Mutating a nanobody against a Maribacter STAS/SEC14 domain-containing protein

Target, a STAS/SEC14 domain-containing protein from Maribacter: MPVELTPRLQKDHLKIVLTGQRTLGQEGQEGIRIWTEITRLCEASNMNQILVRSKIEGRIPPSSMFEVAEAIDKLSFGKDFKIAGVGSNQIEYANLTFFENCASRLNYKIKLFLSESEALKWLLKKSH

Starting nanobody, numbered sequentially along the chain: QVQLVESGGGSVQAGGSLRLSCAASGVIFSRYAMGWFRQAPGKQREFVAAIRRDGSGAYYADSVKGRFTITRDNAKNTMYLQMDSLKPEDTAVYYCNAFTLRRGEPLEEYWGQGTQVTVSS

The predicted pose of the binder on its target:
């Protein structure tokens, strides 16, 4: 099954659950499609705080991960996106760790967590 | 009950223009974000453009930026896609999409039946 997105709007963030298996040779395109959809939903709901619980199976090549990170940067320009990621399996945790590193030089905030409760605490923490 | 009806599709030469319309009924139109998706033969359906409920912002796929313009007229319950500088790779069935996301609820989403756009060399 290809990667699918299930959204839920919360009071102060958009919750996204990702499921399915990455399509070999199309991993970057799938990632860009998913984040374009997330952006569309964020704009429609006036949200810039995003919780992503990823249950996706399969690896993503580093070059494709970088393409996704840059696409999010382009989509988030002027919107101050804050993204908390939760990996549901060891492979996806590794994918998200690499993604977090790719994104560290870009204009949006992202952090990876093993637990949804810790992700929410970080995501919803107000600055000074 | 909810109906989205596309119109304005057709055949055009490369470099030409078309204007698609999507008329909505059975909903309070101003409560829905709207968008266009397209599907070419042998390809997955892809995002083209979206517009906020009040028309205050629009978003485009990179492949159509600068060539396509999405607008809406909430008084007429109609959304538009102006397509300029058309290329053969724009050939597809274009689908109107309406959606709203309420707190705690699943995505509420509707699709039109599609309109064919064919761009020849």
């Amino acid at each position: 099954m290809p990667v699918e997105l299930t959204p839920r709007l919360q009071k102060d963030h958009l919750k996204i659950v990702l499921t399915g298996q990455r399509t070999l040779g199309q991993e970057g395109q799938e990632g860009i499609r998913i984040w374009t959809e997330i952006t569309r939903l964020c704009e429609a709901s006036n949200m810039n705080q995003i919780l992503v619980r990823s249950k996706i199976e399969g690896r993503i090549p580093p070059s494709s991960m970088f393409e996704v990170a840059e696409a999010i940067d382009k989509l988030s320009f002027g919107k101050d996106f804050k993204i908390a990621g939760v990996g549901s399996n060891q492979i996806e945790y590794a994918n998200l760790t690499f993604f977090e590193n790719c994104a560290s030089r870009l204009n949006y905030k992202i952090k990876l967590f093993l637990s949804e409760s810790e992700a929410l605490k970080w995501l919803l923490k107000k600055s000074h | 009950q909810v109906q989205l009806v596309e119109s304005g599709g057709g055949s055009v030469q490369a470099g030409g223009s078309l204007r698609l319309s999507c008329a909505a009924s059975g909903v309070i139109f101003s409560r829905y974000a709207m968008g266009w998706f397209r599907q070419a033969p042998g390809k997955q359906r892809e995002f083209v453009a979206a517009i906020r409920r009040d028309g205050s912002g629009a978003y485009y796929a990179d492949s159509v930026k600068g060539r396509f313009t999405i607008t809406r007229d909430n008084a007429k319950n109609t959304m538009y896609l102006q397509m300029d500088s058309l290329k053969p790779e724009d050939t597809a069935v274009y689908y109107c999409n309406a959606f709203t996301l309420r707190r705690g609820e699943p995505l509420e989403e509707y699709w039109g039946q599609g309109t064919q756009v064919t761009v020849s060399s």

None of these binders was made or tested; all structures and binding effects are computed predictions.

What happens when the starting nanobody, the first baseline, takes Phe99→Trp and Arg103→Pro in CDR3? Prediction: a large loss. Phe99 rests against the target's helical Arg40, Leu41 and Ala44, and Arg103 against its loop residues Gln10 and Lys11. The candidate cannot be placed reliably on the target. Tryptophan may crowd the helix, or proline may bend the binder's loop unfavorably.

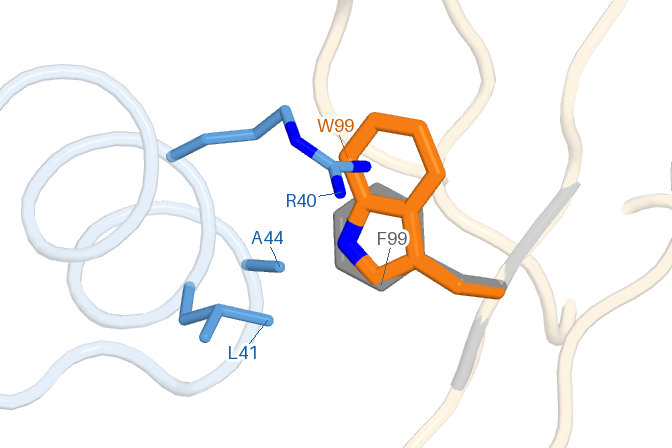
Phe99→Trp laid onto the earlier pose beside target Arg40, Leu41 and Ala44, with the old side chain gray, the new one orange and target residues blue. Throughout, dashed lines are the polar contacts of just the one model drawn; the text counts only contacts that most of the models share.

Does Arg102→Asn, also in CDR3, make a difference? Prediction: essentially no change, so the baseline stays. Both side chains only graze the target's Leu9, which suggests that the positive charge here contributes little.

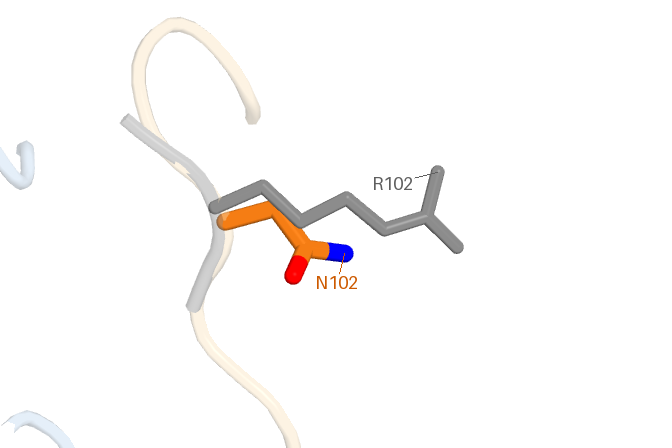
Arg102→Asn, with no target residue near enough to draw.

How do Gly104→Gln and Pro106→Tyr in CDR3 fare together? Prediction: this candidate is expected to be a much weaker binder. Gly104 forms a backbone-to-backbone hydrogen bond with the target's strand at Leu9, and Pro106 lies against neighboring Arg8. The new pose is uncertain. Proline's rigidity may help align the loop with that strand, though the pair does not separate the two effects.

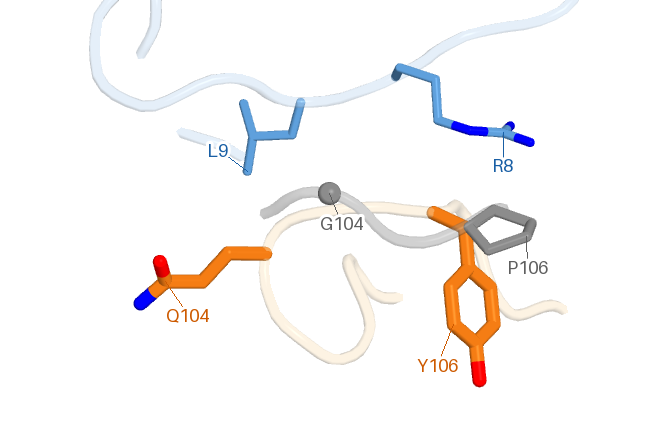
Gly104→Gln and Pro106→Tyr laid onto the earlier pose, with target Arg8 and Leu9.

What about Asn97→Gly with Leu101→Ile, both in CDR3? Prediction: the effect is strongly negative. Asn97 hydrogen-bonds to the target's Arg40, while Leu101 nestles against its Pro7 and Leu9. No dependable pose emerges for the candidate. Glycine has no side chain to make that bond, and isoleucine branches closer to the backbone than leucine, so either could be responsible.

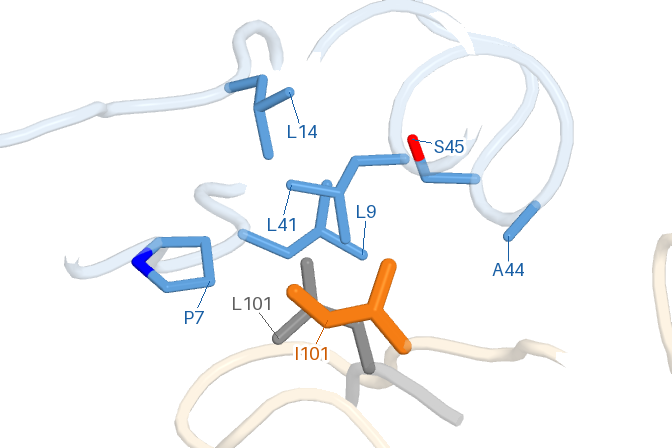
Leu101→Ile among target Pro7, Leu9, Leu14, Leu41 and Ala44.

Next, what do the CDR3 mutations Arg103→Lys and Leu107→Ile do? Prediction: the candidate is far less likely to bind, by the model. Arg103 leans on the target's Gln10 and Lys11, whereas Leu107 just brushes its Pro7 and Leu41. Both swaps preserve chemical character, yet the pose becomes unreliable. The contacts do not explain so large a drop.

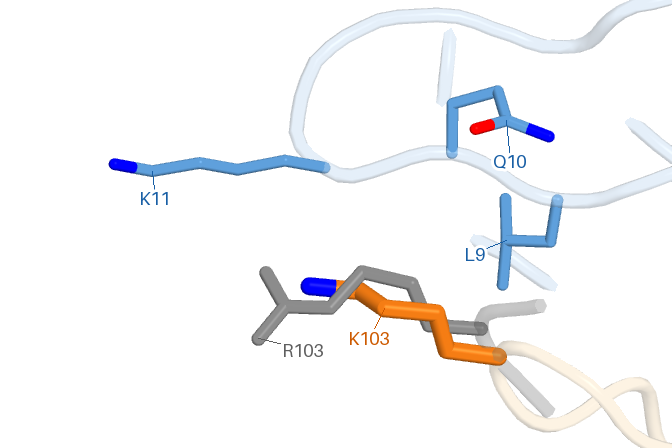
Arg103→Lys near target Leu9, Gln10 and Lys11.

How does CDR3 respond to two acids, Arg103→Asp and Pro106→Glu? Prediction: it ranks far worse. These positions face the target's positively charged Lys11 and Arg8, respectively, so acids look complementary. However, the model finds no convincing pose. Perhaps any attraction is outweighed by the lost packing or a change in loop shape.

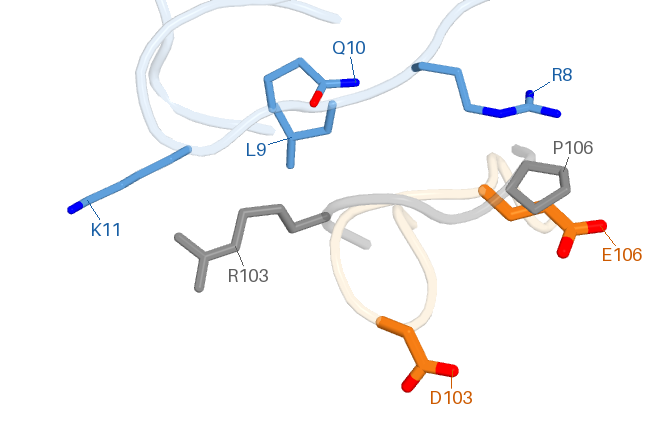
Arg103→Asp and Pro106→Glu laid onto the earlier pose, with target Arg8, Leu9, Gln10 and Lys11.

What does Arg103→Pro do by itself? Prediction: a loss. Proline touches the target's Leu9 in place of Gln10 and Lys11. The binder also gives up Gly104's backbone bond to Leu9, Pro106's contact with Arg8 and framework Phe47's contact with Arg40. Proline's restricted backbone probably pulls the loop out of line with the target strand.

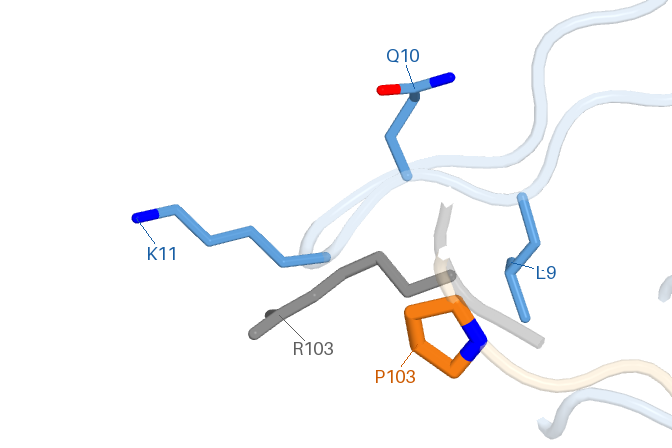
Arg103→Pro beside target Leu9, Gln10 and Lys11.

And Pro106→Glu paired with Glu109→Gln, both in CDR3? Prediction: a weaker binder is expected. In the baseline, Pro106 meets the target's Arg8, and Glu109 forms a salt bridge with its Arg40 while sitting near the like-charged Glu37. The candidate's placement is uncertain. Neutral glutamine would remove the repulsion but also the salt bridge, and losing proline may carry its own cost.

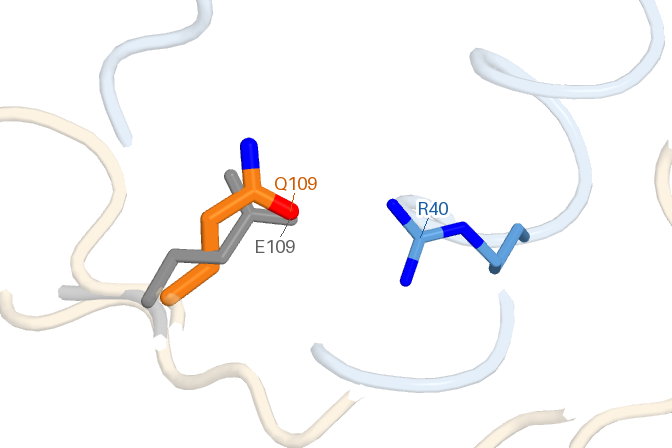
Glu109→Gln next to target Arg40.

What follows from Ala33→Leu in CDR1 and Arg102→Ser in CDR3? Prediction: the effect is negative. The original residues make only glancing contact, Ala33 with the target's Ala44 and Arg102 with its Leu9, and the candidate has no trustworthy pose. Since position 102 tolerated asparagine, crowding by the larger leucine is a plausible cause, though it was not tried alone.

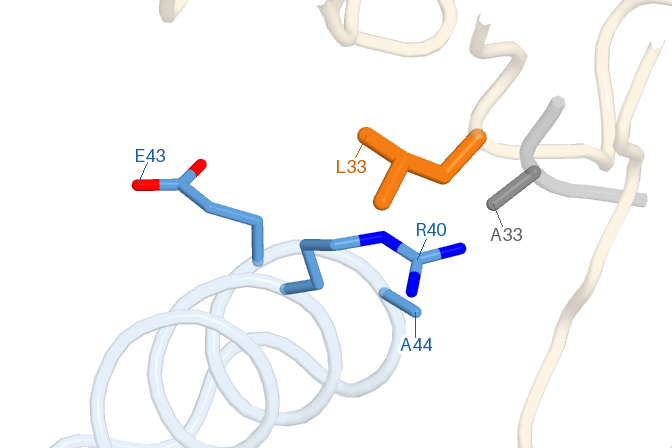
Ala33→Leu near target Arg40, Glu43 and Ala44.

How does the model treat Arg103→Ile together with Gly104→Gln? Prediction: a gain, and both mutations enter the baseline. Ile103 sits against the target's Leu9 and Gln10, where arginine met Gln10 and Lys11. Gln104 keeps the backbone bond to Leu9 and adds a hydrogen bond to Gln10. Isoleucine is nonpolar and favors an extended backbone, which may suit this strand, but the credit belongs to the pair. Evidently Gln104, also present in the earlier loss with Tyr106, can be accommodated.

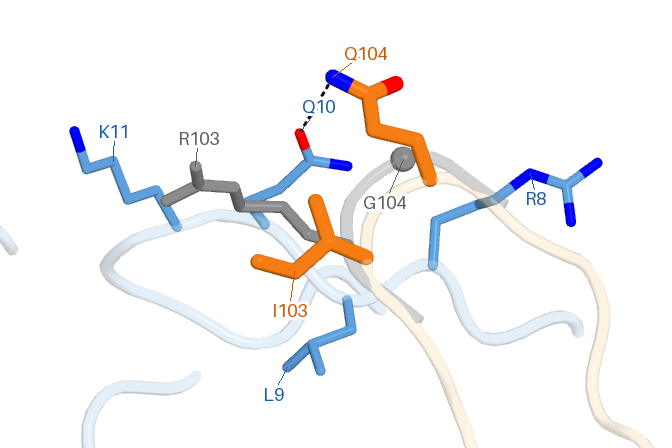
Arg103→Ile and Gly104→Gln along target Arg8, Leu9, Gln10 and Lys11.

From this baseline, what do Phe99→Asn and Gln104→Ser bring? Prediction: the candidate ranks much worse. Phe99 covers the target's Arg40, Leu41 and Ala44, and Gln104 bonds with its Leu9 and Gln10. With both replaced, the pose is unresolved. Small, polar asparagine is probably a poor cover for that largely nonpolar patch, and serine may be too short to reach Gln10.

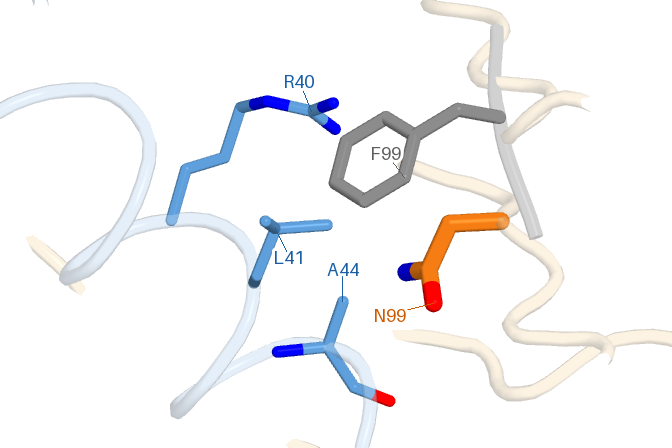
Phe99→Asn facing target Arg40, Leu41 and Ala44.

What is the result of Tyr59→Lys in CDR2 with Gln104→Leu in CDR3? Prediction: binding is less likely, by the model. Tyr59 in this baseline spans the target's Thr39, Arg40 and Glu43; lysine retains only Glu43, forming a salt bridge with it. Leu104 keeps the backbone bond to Leu9 but loses the hydrogen bond to Gln10. Elsewhere, the binder's Leu107 gains contact with Pro7, while its Glu109 loses the salt bridge to Arg40. The new contacts apparently do not repay those given up.

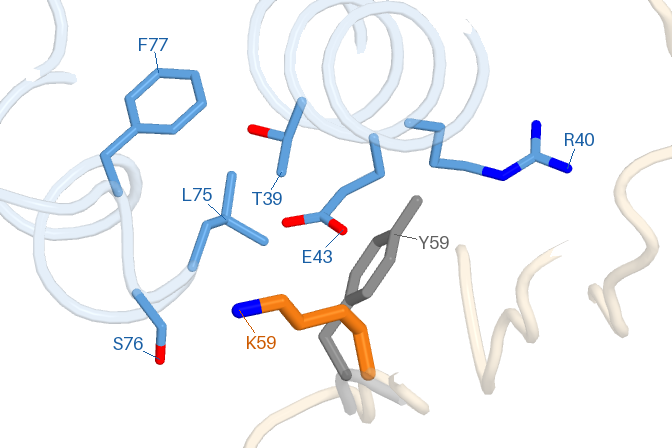
Tyr59→Lys with target Thr39, Arg40, Glu43 and Leu75.

What about Ala50→Met alone, in CDR2? Prediction: the effect is positive, and Met50 joins the baseline. Ala50 has no consistent target contact in the preceding design, whereas methionine reaches the target's Arg40 and Glu43. Its flexible, nonpolar side chain likely fills space beside the carbon stems of those charged residues. The binder's Tyr59 also trades contact with Glu43 for contact with Leu75.

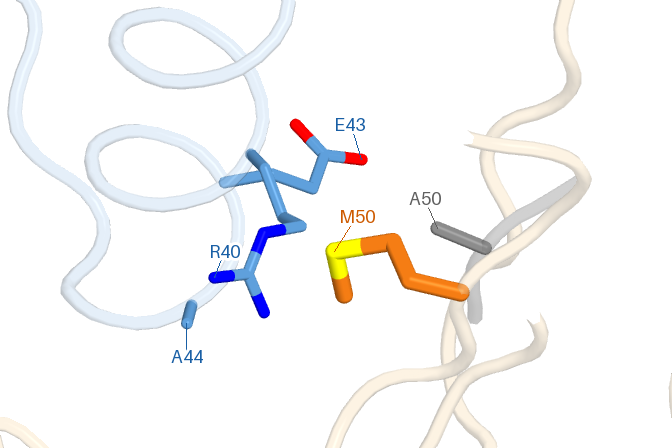
Ala50→Met beside target Arg40, Glu43 and Ala44.

How do Leu101→Pro and Glu109→Leu in CDR3 compare with that baseline? Prediction: a large loss. Leu101 fits against the target's Pro7 and Leu9, and Glu109 pairs with its Arg40 despite nearby Glu37. The model cannot settle on a pose for the candidate. Proline shortens the nonpolar side chain and constrains the loop, while leucine cannot form a salt bridge; either or both may matter.

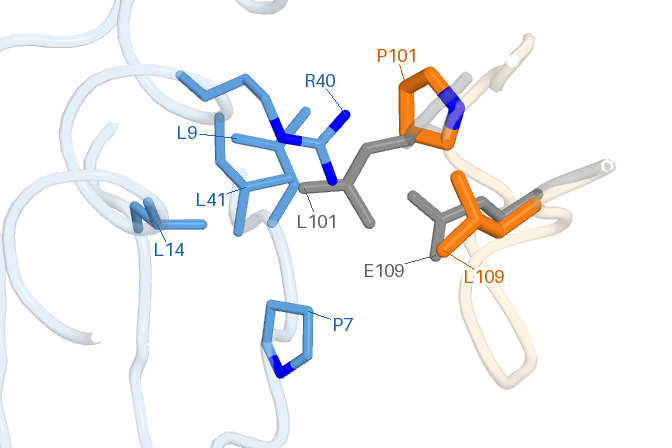
Leu101→Pro and Glu109→Leu laid onto the earlier pose, with target Pro7, Leu9, Leu14, Arg40 and Leu41.

What happens with Tyr59→Leu in CDR2 and Arg102→Pro in CDR3? Prediction: this is expected to be a stronger binder, and both mutations are kept. Leu59 touches the target's Thr39 and Leu75, as tyrosine did, and Pro102 skims Leu9, as arginine did. These unchanged contacts do not explain the gain. Leucine may fit more snugly, or proline may steady the loop.

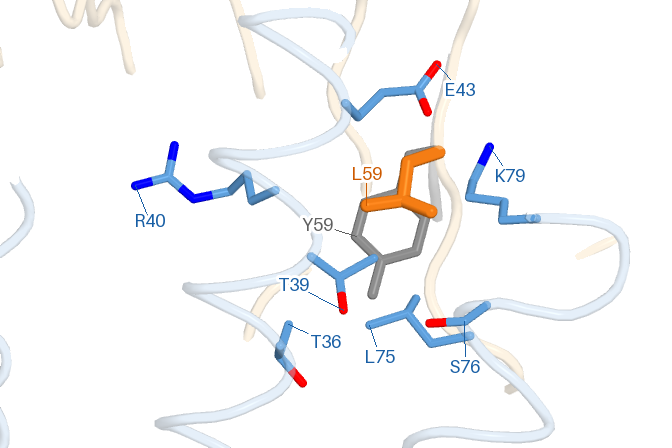
Tyr59→Leu among target Thr36, Thr39, Arg40, Glu43 and Leu75.

The best design overall carries Ala50→Met, Tyr59→Leu, Arg102→Pro, Arg103→Ile and Gly104→Gln. It ranks far better than the start, and its interface is predicted with confidence.

Final nanobody: QVQLVESGGGSVQAGGSLRLSCAASGVIFSRYAMGWFRQAPGKQREFVAMIRRDGSGALYADSVKGRFTITRDNAKNTMYLQMDSLKPEDTAVYYCNAFTLPIQEPLEEYWGQGTQVTVSS

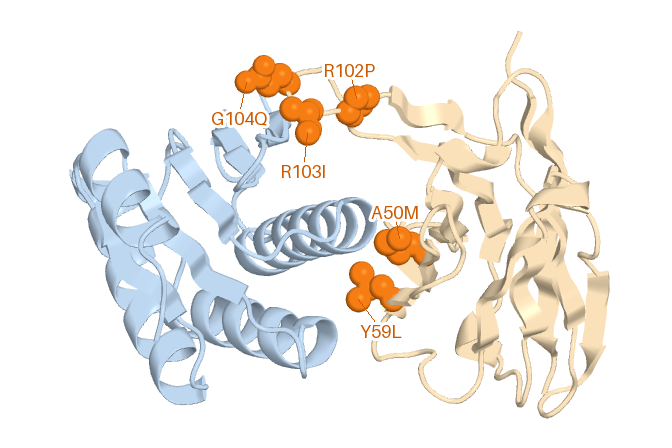
The whole final complex, with the target pale blue, the binder pale orange and side chains that differ from the start as orange spheres.

For this target, the predictions favor a binder that surrounds the helical Arg40. The binder's Phe37, Phe47, Met50 and Phe99 supply aromatic or nonpolar surfaces, Asn97 a hydrogen bond and Glu109 a negative charge. Nearby, its Arg52 forms a salt bridge with the target's Glu43, and nonpolar Leu59 meets Thr39 and Leu75. At the edges, framework Gln44 hydrogen-bonds to the target's Gln26 and Arg33, while Asp62 and Lys65 contact its Lys74.

They also favor a CDR3 that follows the target strand from Pro7 to Leu9. That means nonpolar side chains at binder positions 101 and 103, proline at 106, and glutamine at 104, which bonds to Leu9's backbone and to Gln10. Position 102 makes little contact and accepts asparagine or proline.

The clearest thing to avoid is proline at 103. Every candidate that altered binder position 33, 97, 99, 101, 106, 107 or 109 also ranked worse, although always with a second mutation, so the individual costs are unknown. Added charges opposite the target's Arg8, Lys11 or Glu43 brought no predicted gain in the pairs tried, whereas extending a nonpolar side chain toward its helix did.